# Editing a nanobody against S-adenosylmethionine decarboxylase

The target is the S-adenosylmethionine decarboxylase proenzyme from Cellulomonadaceae, or possibly one domain of it. The mature enzyme serves polyamine synthesis.

Target sequence: MPTDQVNRNLVYVFDVSGGDPALLDDETTVRTCIAQVVDRAGLTPLGETSHRFAPQGFSMATLLAESHLAVHTWPEEGTAYLTLTTCRAPSSGSFEEDTRSLLRETFSAAGVTVRTLL

Starting nanobody (118 residues): QVQLQESGGGLVQAGGSLRLSCAASGSISSFSNTGWYRQAPGKEREFVAAISRRGVPFYADSVKGRFTISRDNAKNTVYLQMNSLKPEDTAVYYCAVDLTSHRPPDYWGQGTQVTVSS

Folding the sequences together gives this model.
């Protein structure tokens, strides 16, 4: 068994609360935010699938060379979450705070929390 | 168990207005979404409008600017004001509720016919 295997299951979960319903329901806003998260993380998108819900809400999953990212919004509750699984750690500890700030600004949110599973 | 009773349908000339009502047996302020769907002959049921627990309205693109959803919490009633009606608005209109942000709706009314004549 290799004893120096690189960690391949970094998981980040960002929870958005108190977000603007119109922004959370806007597909272009969500897609732009995801592209920025992926770019800031230095990850490579390979493909995606998405679904717009009625009355509201948007879900998207992005396949990455390094694993995957998913986003789900509930405009009716003012909430969303974003999960990022990756085998490559971002280069600095500022990724978590920078992504929290991006999500807060993007959705005009009251708060964003982050959890990591290592 | 939520019971829904629609009223206010009928025959109207193009360009006219109707107001639909949906009375609910439970507290409408506790439902994640309360709203309206419609089904024209030979077509699938489609979303029209909904109002969230927080009072935020959402509309299908085809009705934005012409229809207004509102609610009266004291009467446990949701209203759909339909202005500038067109023949393509002809359908059976169903009230529907979603209790906990599940998709699709949890409960449906019996429907009320709206017919828009040219």
């Amino acid at each position: 068994m290799p004893t120096d295997q690189v960690n391949r299951n970094l998981v980040y979960v960002f929870d958005v609360s108190g977000g603007d319903p119109a922004l959370l329901d806007d597909e272009t806003t969500v897609r732009t935010c995801i592209a920025q998260v992926v770019d800031r993380a230095g990850l490579t998108p390979l493909g995606e699938t998405s679904h717009r819900f009625a009355p509201q809400g948007f879900s998207m999953a992005t396949l990455l060379a390094e694993s995957h990212l998913a986003v789900h919004t509930w405009p009716e509750e003012g909430t969303a979450y974003l999960t990022l699984t990756t085998c490559r750690a971002p280069s600095s500890g500022s990724f978590e705070e920078d992504t929290r700030s991006l999500l807060r600004e993007t959705f005009s949110a009251a708060g964003v929390t982050v959890r990591t599973l290592l | 168990q939520v019971q829904l009773q629609e009223s206010g349908g009928g025959l109207v000339q193009a360009g006219g207005s109707l107001r639909l009502s949906c009375a609910a047996s439970g507290s409408i302020s506790s439902f994640s979404n309360t709203g309206w769907y419609r089904q024209a002959p030979g077509k699938e049921r489609e979303f029209v409008a909904a109002i969230s627990r927080r009072g935020v309205p959402f509309y299908a693109d085809s009705v934005k600017g012409r229809f207004t959803i509102s609610r009266d919490n004291a009467k446990n009633t949701v209203y759909l004001q339909m202005n500038s009606l067109k023949p393509e608005d002809t359908a059976v209109y169903y009230c529907a509720v979603d209790l906990t942000s599940h998709r699709p709706p949890d409960y449906w009314g019996q429907g009320t016919q709206v017919t828009v004549s040219s």

The site comprises two target loops, Phe53 to Gly57 and Pro75 to Glu77, with adjoining strand residues such as Thr73 and Trp74 and the helical residues Pro21 and Asp25. Numbering runs sequentially along each chain and follows no antibody scheme.

All structures and binding changes described here are computational predictions, not experimental observations. Each design is made from, and compared with, the best design so far, called the parent.

## Design 1: D98S and R103L

Both edits lie in CDR3 of the binder. Asp98 has no stable target contact, whereas Arg103 rests against the target's Phe53, hydrogen-bonds to the Thr73 backbone and forms a salt bridge with Glu76. The design is predicted to bind more tightly and becomes the parent.

Neither new residue holds a steady contact. Elsewhere, binder Arg54 gains packing and a salt bridge with target Glu77, and binder Phe58 reaches Glu76, while binder Ser32 and Ser101 lose their hydrogen bonds to Glu77. The benefit may come from this rearrangement, but cannot be assigned to either edit.

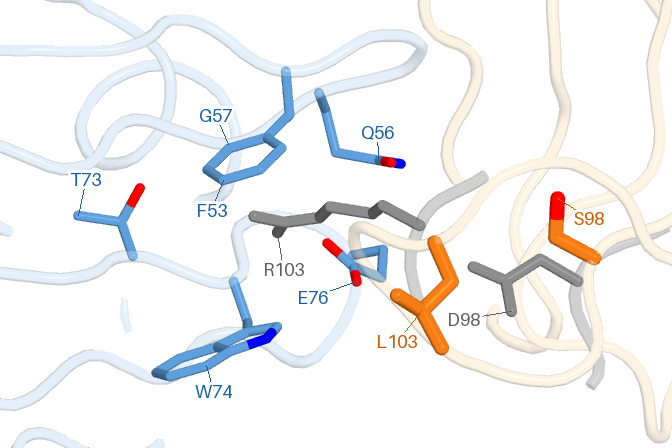
R103L and D98S near target Phe53, Thr73 and Glu76, with old side chains in gray, new ones in orange and target residues in blue. The close-ups each come from a single predicted structure, whose polar contacts are dashed; the text counts only contacts that most of the models share.

## Design 2: V56I and T100R

Binder Val56, in CDR2, touches target Pro21, while Thr100 in CDR3 has no lasting contact. The predicted effect is positive, and both edits are carried forward.

Ile56 keeps Pro21 and also reaches Glu76, and binder Arg54 gains a hydrogen bond to the Glu77 backbone. Arg100 makes no steady contact. The larger isoleucine may fill the space better, or the added positive charge may suit this acidic site; the pair does not distinguish these explanations.

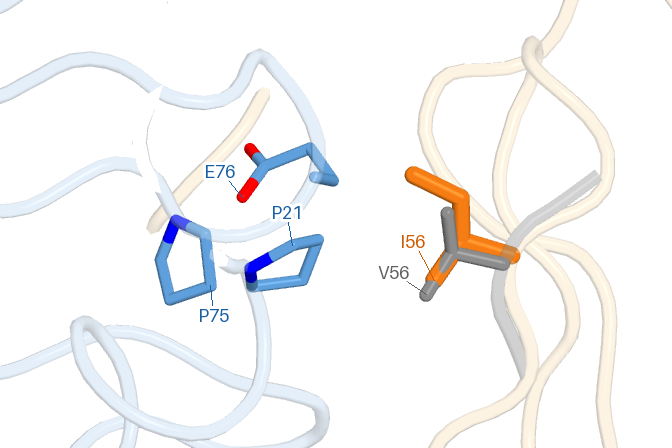
V56I with target Pro21, Pro75 and Glu76.

## Design 3: N33L and S101I

Binder Asn33, in CDR1, lies against target Pro55, and Ser101 in CDR3 hydrogen-bonds to target Glu76. The calculation strongly disfavors the design, so the parent is retained.

No reliable binding arrangement emerges. Isoleucine lacks the hydroxyl with which serine can bond to a carboxylate, but either edit could be responsible.

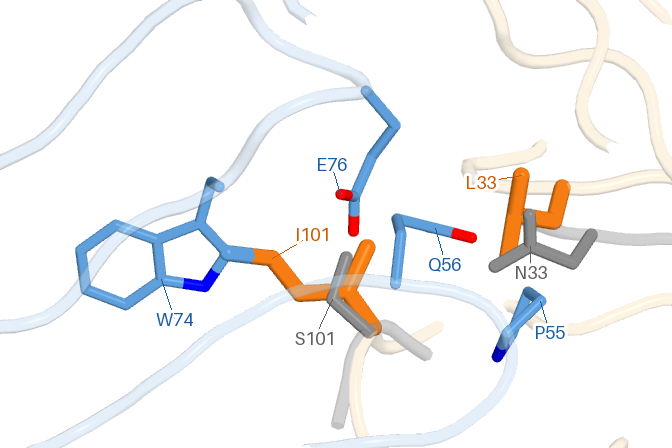
N33L and S101I beside target Pro55, Gln56 and Glu76.

## Design 4: N33H and F58K

Binder Asn33 contacts target Pro55, while Phe58 in CDR2 sits among the target's Pro21, Asp25, Gln56, Pro75 and Glu76. This design is predicted to bind far more weakly and is set aside.

Its position on the target is uncertain. Lysine might seem suited to the nearby acids, but a flexible, charged chain probably replaces the ring's broad packing surface poorly. The histidine may also contribute.

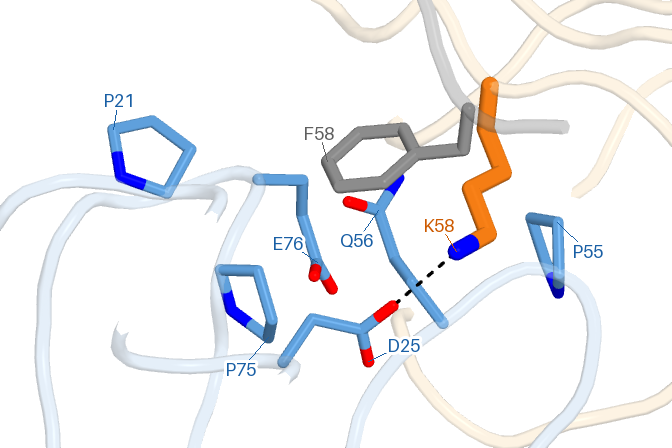
F58K among target Pro21, Asp25, Gln56, Pro75 and Glu76.

## Design 5: N33L and H102G

Binder Asn33 meets target Pro55. His102, in CDR3, lies against the target's Phe53 and Trp74 and hydrogen-bonds to the Thr73 backbone. The pair is predicted to be highly deleterious and is not kept.

The complex cannot be modelled with confidence. Glycine removes both the ring and its polar atoms and may loosen the loop, although N33L confounds this reading.

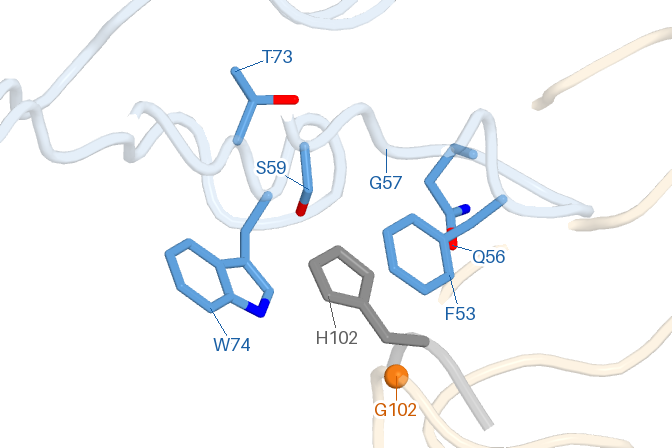
H102G laid onto the parent's pose, near target Phe53, Thr73 and Trp74.

## Design 6: N33Y and H102G

Tyrosine replaces binder Asn33 beside target Pro55, and glycine replaces His102 beside target Phe53, Thr73 and Trp74. The design underperforms greatly in silico, leaving the parent unchanged.

No dependable pose is found. An aromatic ring at position 33, though often a good partner for proline, does not rescue a binder lacking His102.

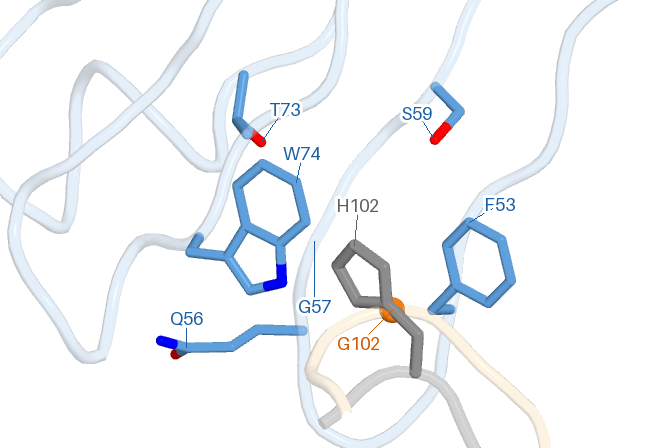
H102G with target Phe53, Thr73 and Trp74.

## Design 7: S52Y

Binder Ser52, in CDR2, sits against target Glu76. The predicted effect of tyrosine here is strongly negative, and the edit is dropped.

The binder has no well-defined placement. Because this edit stands alone, the loss belongs to position 52, which probably lacks room for a large ring.

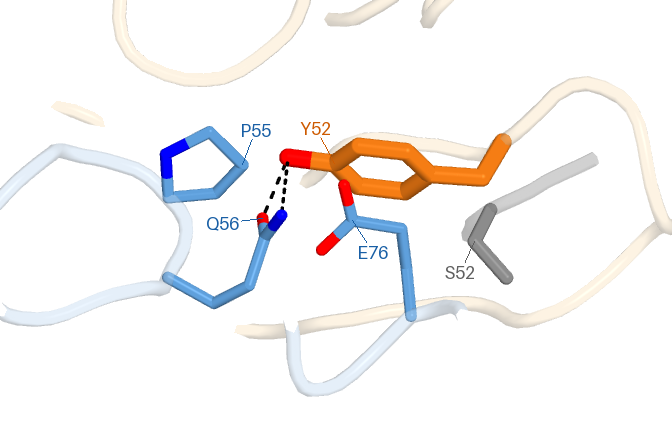
S52Y near target Pro55, Gln56 and Glu76.

## Design 8: F58K and S101H

Binder Phe58 spans target Pro21, Asp25, Gln56, Pro75 and Glu76, and binder Ser101 hydrogen-bonds to that same glutamate. Much weaker binding is predicted, so the parent stays.

The model gives no trustworthy interface. Both edits alter partners of Glu76, and lost ring packing or crowding by histidine could each be the cause.

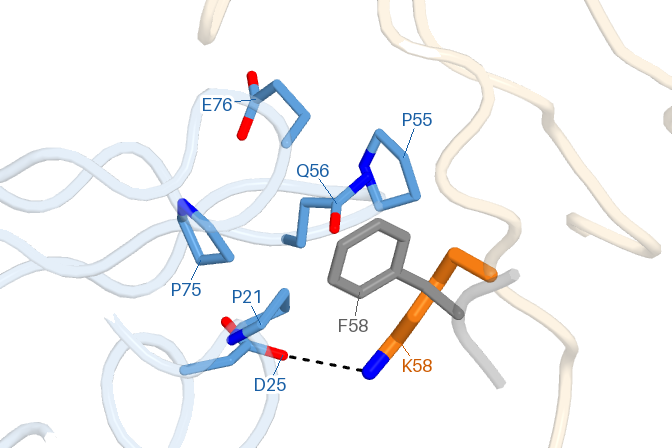
F58K with target Pro21, Asp25, Pro75 and Glu76.

## Design 9: A50E and F58W

In the binder's CDR2, Ala50 touches target Pro55, and Phe58 contacts Pro21, Asp25, Gln56, Pro75 and Glu76. The design is heavily disfavored by the calculation and is not adopted.

Its binding mode is unresolved. Glutamate would put a negative charge against a nonpolar proline in an already acidic site, and tryptophan may be too large. Neither effect is isolated.

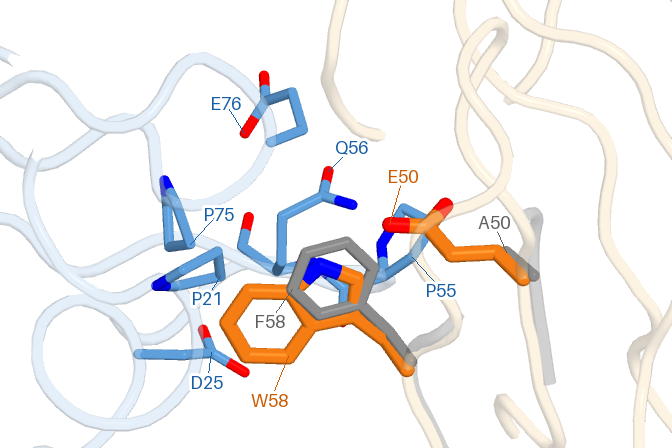
F58W and A50E laid onto the parent's pose, near target Asp25, Pro55, Gln56 and Pro75.

## Design 10: S32V

Binder Ser32, in CDR1, only grazes target Glu76. With valine in its place, the design outperforms the parent in silico and replaces it.

Val32 now packs against Glu76, and binder Phe58 adds a contact with Pro55. The branched side chain probably covers the aliphatic part of the glutamate, showing how a charged residue can also offer a packing surface.

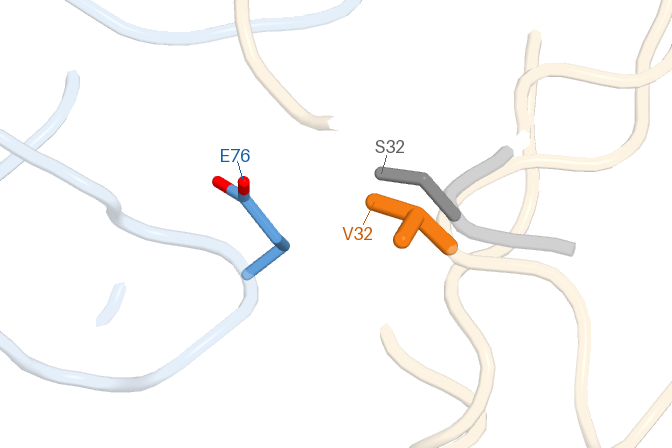
S32V beside target Glu76.

## Design 11: V32T and F58Y

Binder Val32 rests against target Glu76, and Phe58 now contacts Asp25, Pro55, Gln56, Pro75 and Glu76. The two edits are predicted to be strongly deleterious, and neither is kept.

Thr32 preserves the Glu76 contact, but Tyr58 retains only Pro55 and Gln56. Binder Arg54 also loses its packing and backbone hydrogen bond with Glu77. The tyrosine hydroxyl may displace the ring, though a cost from threonine is not excluded.

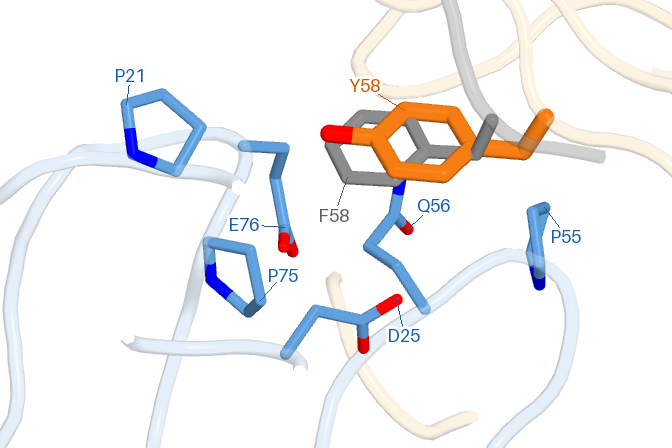
F58Y among target Asp25, Pro55, Gln56, Pro75 and Glu76.

## Design 12: N33L and H102M

In this parent, binder Asn33 touches target Pro55 and hydrogen-bonds to Gln56. Binder His102 engages Phe53, Trp74 and the Thr73 backbone. The predicted effect is large and negative, so the parent stands.

No convincing complex results. Both replacements offer nonpolar bulk but are poorly equipped to reproduce the hydrogen bonds, which may explain the loss.

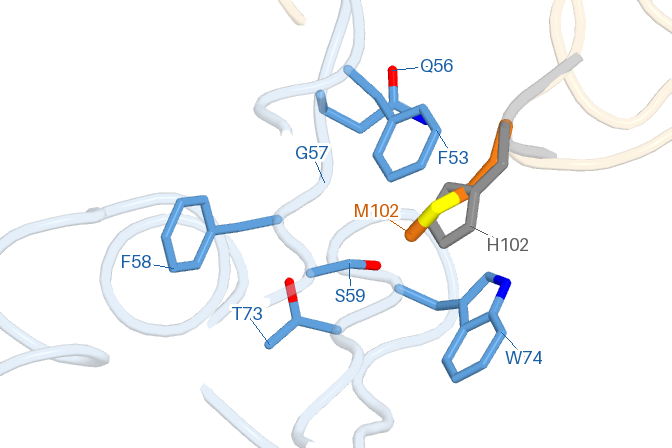
H102M near target Phe53, Thr73 and Trp74.

## Design 13: F58M

Methionine alone replaces binder Phe58, the ring contacting target Asp25, Pro55, Gln56, Pro75 and Glu76. The design is predicted to bind much more weakly and is discarded.

Met58 keeps Asp25 and Gln56 but loses both prolines and Glu76. Hydrophobicity alone appears insufficient. Taken with the lysine, tryptophan and tyrosine designs, this suggests a preference for the particular size and flat shape of a phenyl ring.

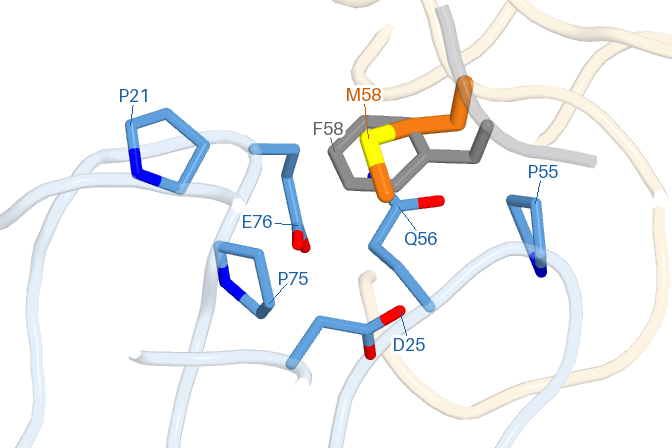
F58M with target Asp25, Pro55, Gln56, Pro75 and Glu76.

## Design 14: S101K and H102W

Binder Ser101 hydrogen-bonds to target Glu76, while His102 bonds to the Thr73 backbone and touches Phe53 and Trp74. In silico, the design underperforms by a wide margin and is not carried forward.

Lys101 lies against Trp74 and Glu77 without forming a salt bridge, and Trp102 keeps the aromatic contacts. Both hydrogen bonds disappear, as does the contact of binder Val32 with Glu76. Extra bulk seems not to compensate for these polar interactions.

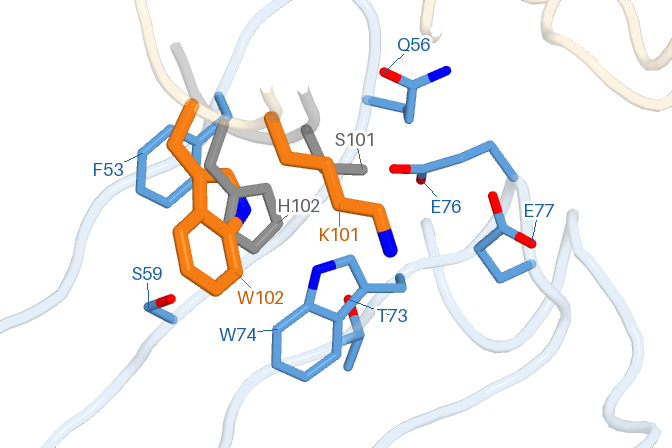
H102W and S101K near target Phe53, Thr73, Trp74, Glu76 and Glu77.

## Design 15: V32S and S98D

These edits restore two starting residues. Binder Val32 contacts target Glu76, while Ser98 has no stable partner. The calculation disfavors the design, so Val32 and Ser98 remain.

Ser32 only brushes Glu76, and Asp98 makes marginal contact with Pro55. The loss agrees with the predicted benefit of valine in design 10, leaving the share due to aspartate unknown.

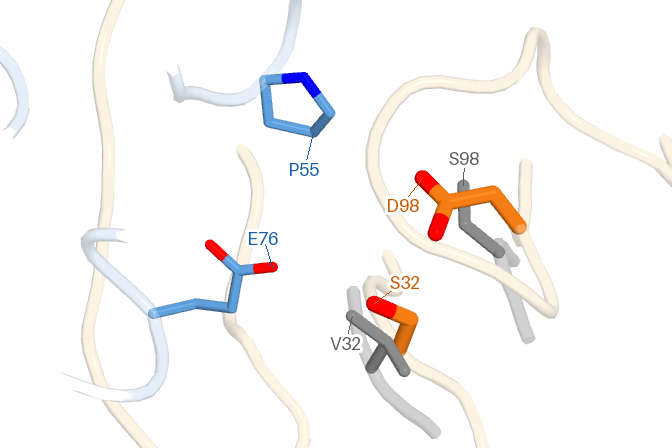
V32S and S98D with target Pro55 and Glu76.

## Design 16: N33R and S101T

Binder Asn33 contacts target Pro55 and hydrogen-bonds to Gln56, and Ser101 bonds to Glu76. Binding is predicted to be far weaker, and the parent is unchanged.

The binder cannot be placed reliably. Threonine keeps a hydroxyl, making the long arginine a plausible cause, but the added methyl at position 101 could also interfere.

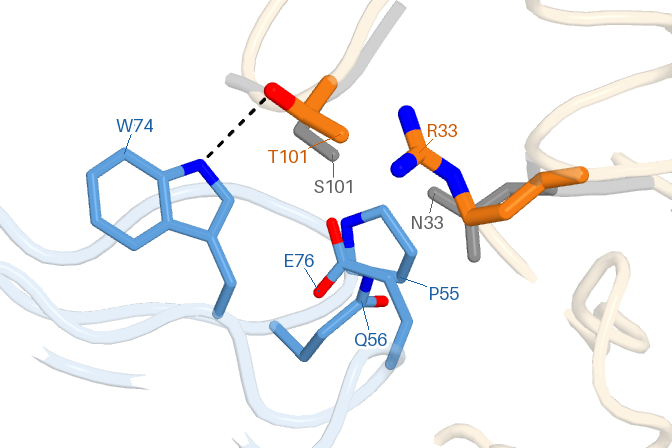
N33R and S101T beside target Pro55, Gln56 and Glu76.

## Design 17: S52G and H102F

Binder Ser52 touches target Glu76, and His102 contacts Phe53, Trp74 and the Thr73 backbone. The combination is predicted to be severely deleterious and is dropped.

Gly52 has no steady contact. Phe102 keeps both aromatic neighbors but, like tryptophan, makes no hydrogen bond to Thr73. A ring alone may not suffice here, although the loss at position 52 could matter as much.

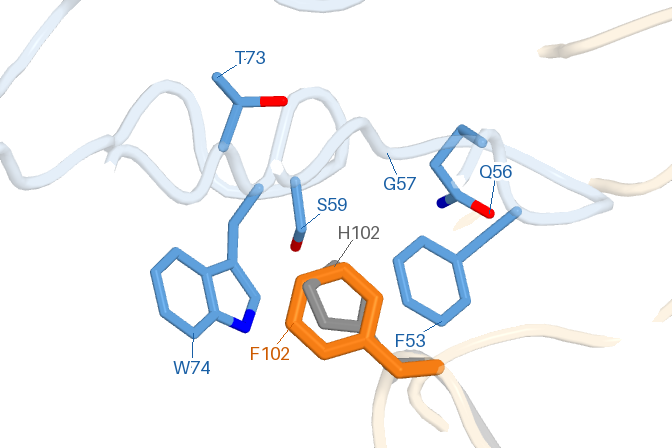
H102F with target Phe53, Thr73 and Trp74.

## Design 18: N33H and S52Y

Binder Asn33 engages target Pro55 and Gln56, while Ser52 lies against Glu76. The calculation strongly disfavors this pair, and the parent is retained.

No credible pose is obtained. S52Y was already highly deleterious by itself in an earlier parent, so the result says little about histidine at position 33.

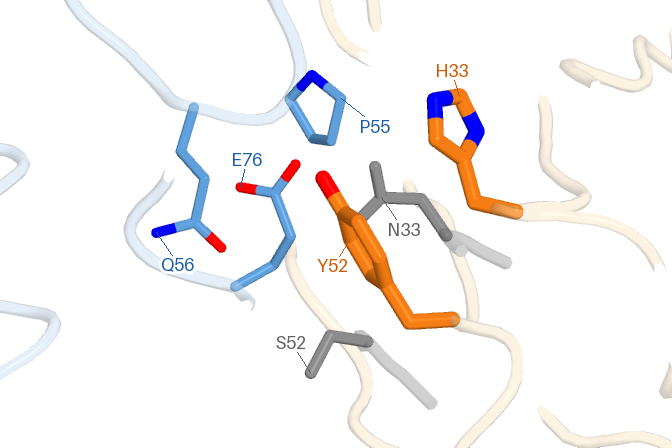
S52Y and N33H near target Pro55, Gln56 and Glu76.

## The best design and what the target favors

Design 10 is the best overall, carrying S32V, V56I, D98S, T100R and R103L. It is predicted to bind far more tightly than the starting nanobody, with a confidently modelled interface.

Final sequence: QVQLQESGGGLVQAGGSLRLSCAASGSISSFVNTGWYRQAPGKEREFVAAISRRGIPFYADSVKGRFTISRDNAKNTVYLQMNSLKPEDTAVYYCAVSLRSHLPPDYWGQGTQVTVSS

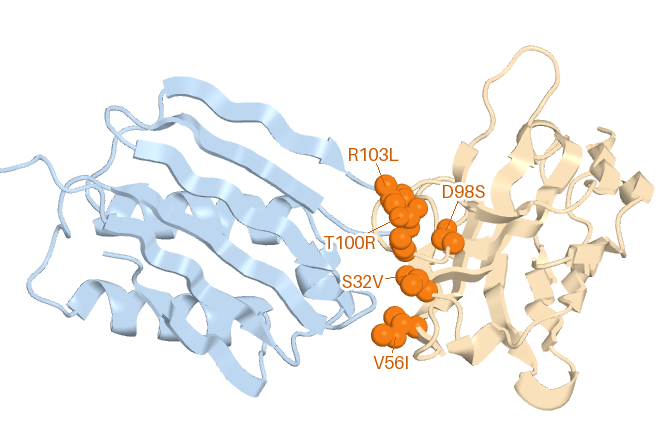
The whole final complex, with the target in pale blue, the binder in pale orange and side chains that differ from the start as orange spheres.

The predictions favor closely fitted nonpolar groups over the target's prolines. Binder Phe58 spans Asp25, Pro55, Gln56, Pro75 and Glu76, and every design replacing it fares much worse. Binder Ala50 and framework Phe47 also cover Pro55, while Ile56 meets Pro21.

Around the target's Glu76, the predictions favor compact binder side chains: valine at 32 and serine at 52 for packing, and serine at 101 for a hydrogen bond. Target Glu77 is served by binder Arg53, through a salt bridge, and Arg54, through packing and a backbone hydrogen bond.

Two further binder residues combine packing with hydrogen bonding: Asn33 at target Pro55 and Gln56, and His102 at Phe53, Trp74 and Thr73. The predictions favor keeping both, along with Ser101, although these three were only ever changed in paired edits. Positions 98, 100 and 103 make no steady contact in the final design.

The clearest things to avoid are a bulky ring at position 52 and loss of the phenyl ring at 58. Designs that trade fitted hydrogen bonds for bulk are also disfavored, and adding positive charge at contact positions is no guarantee of a predicted gain, even on this acidic surface.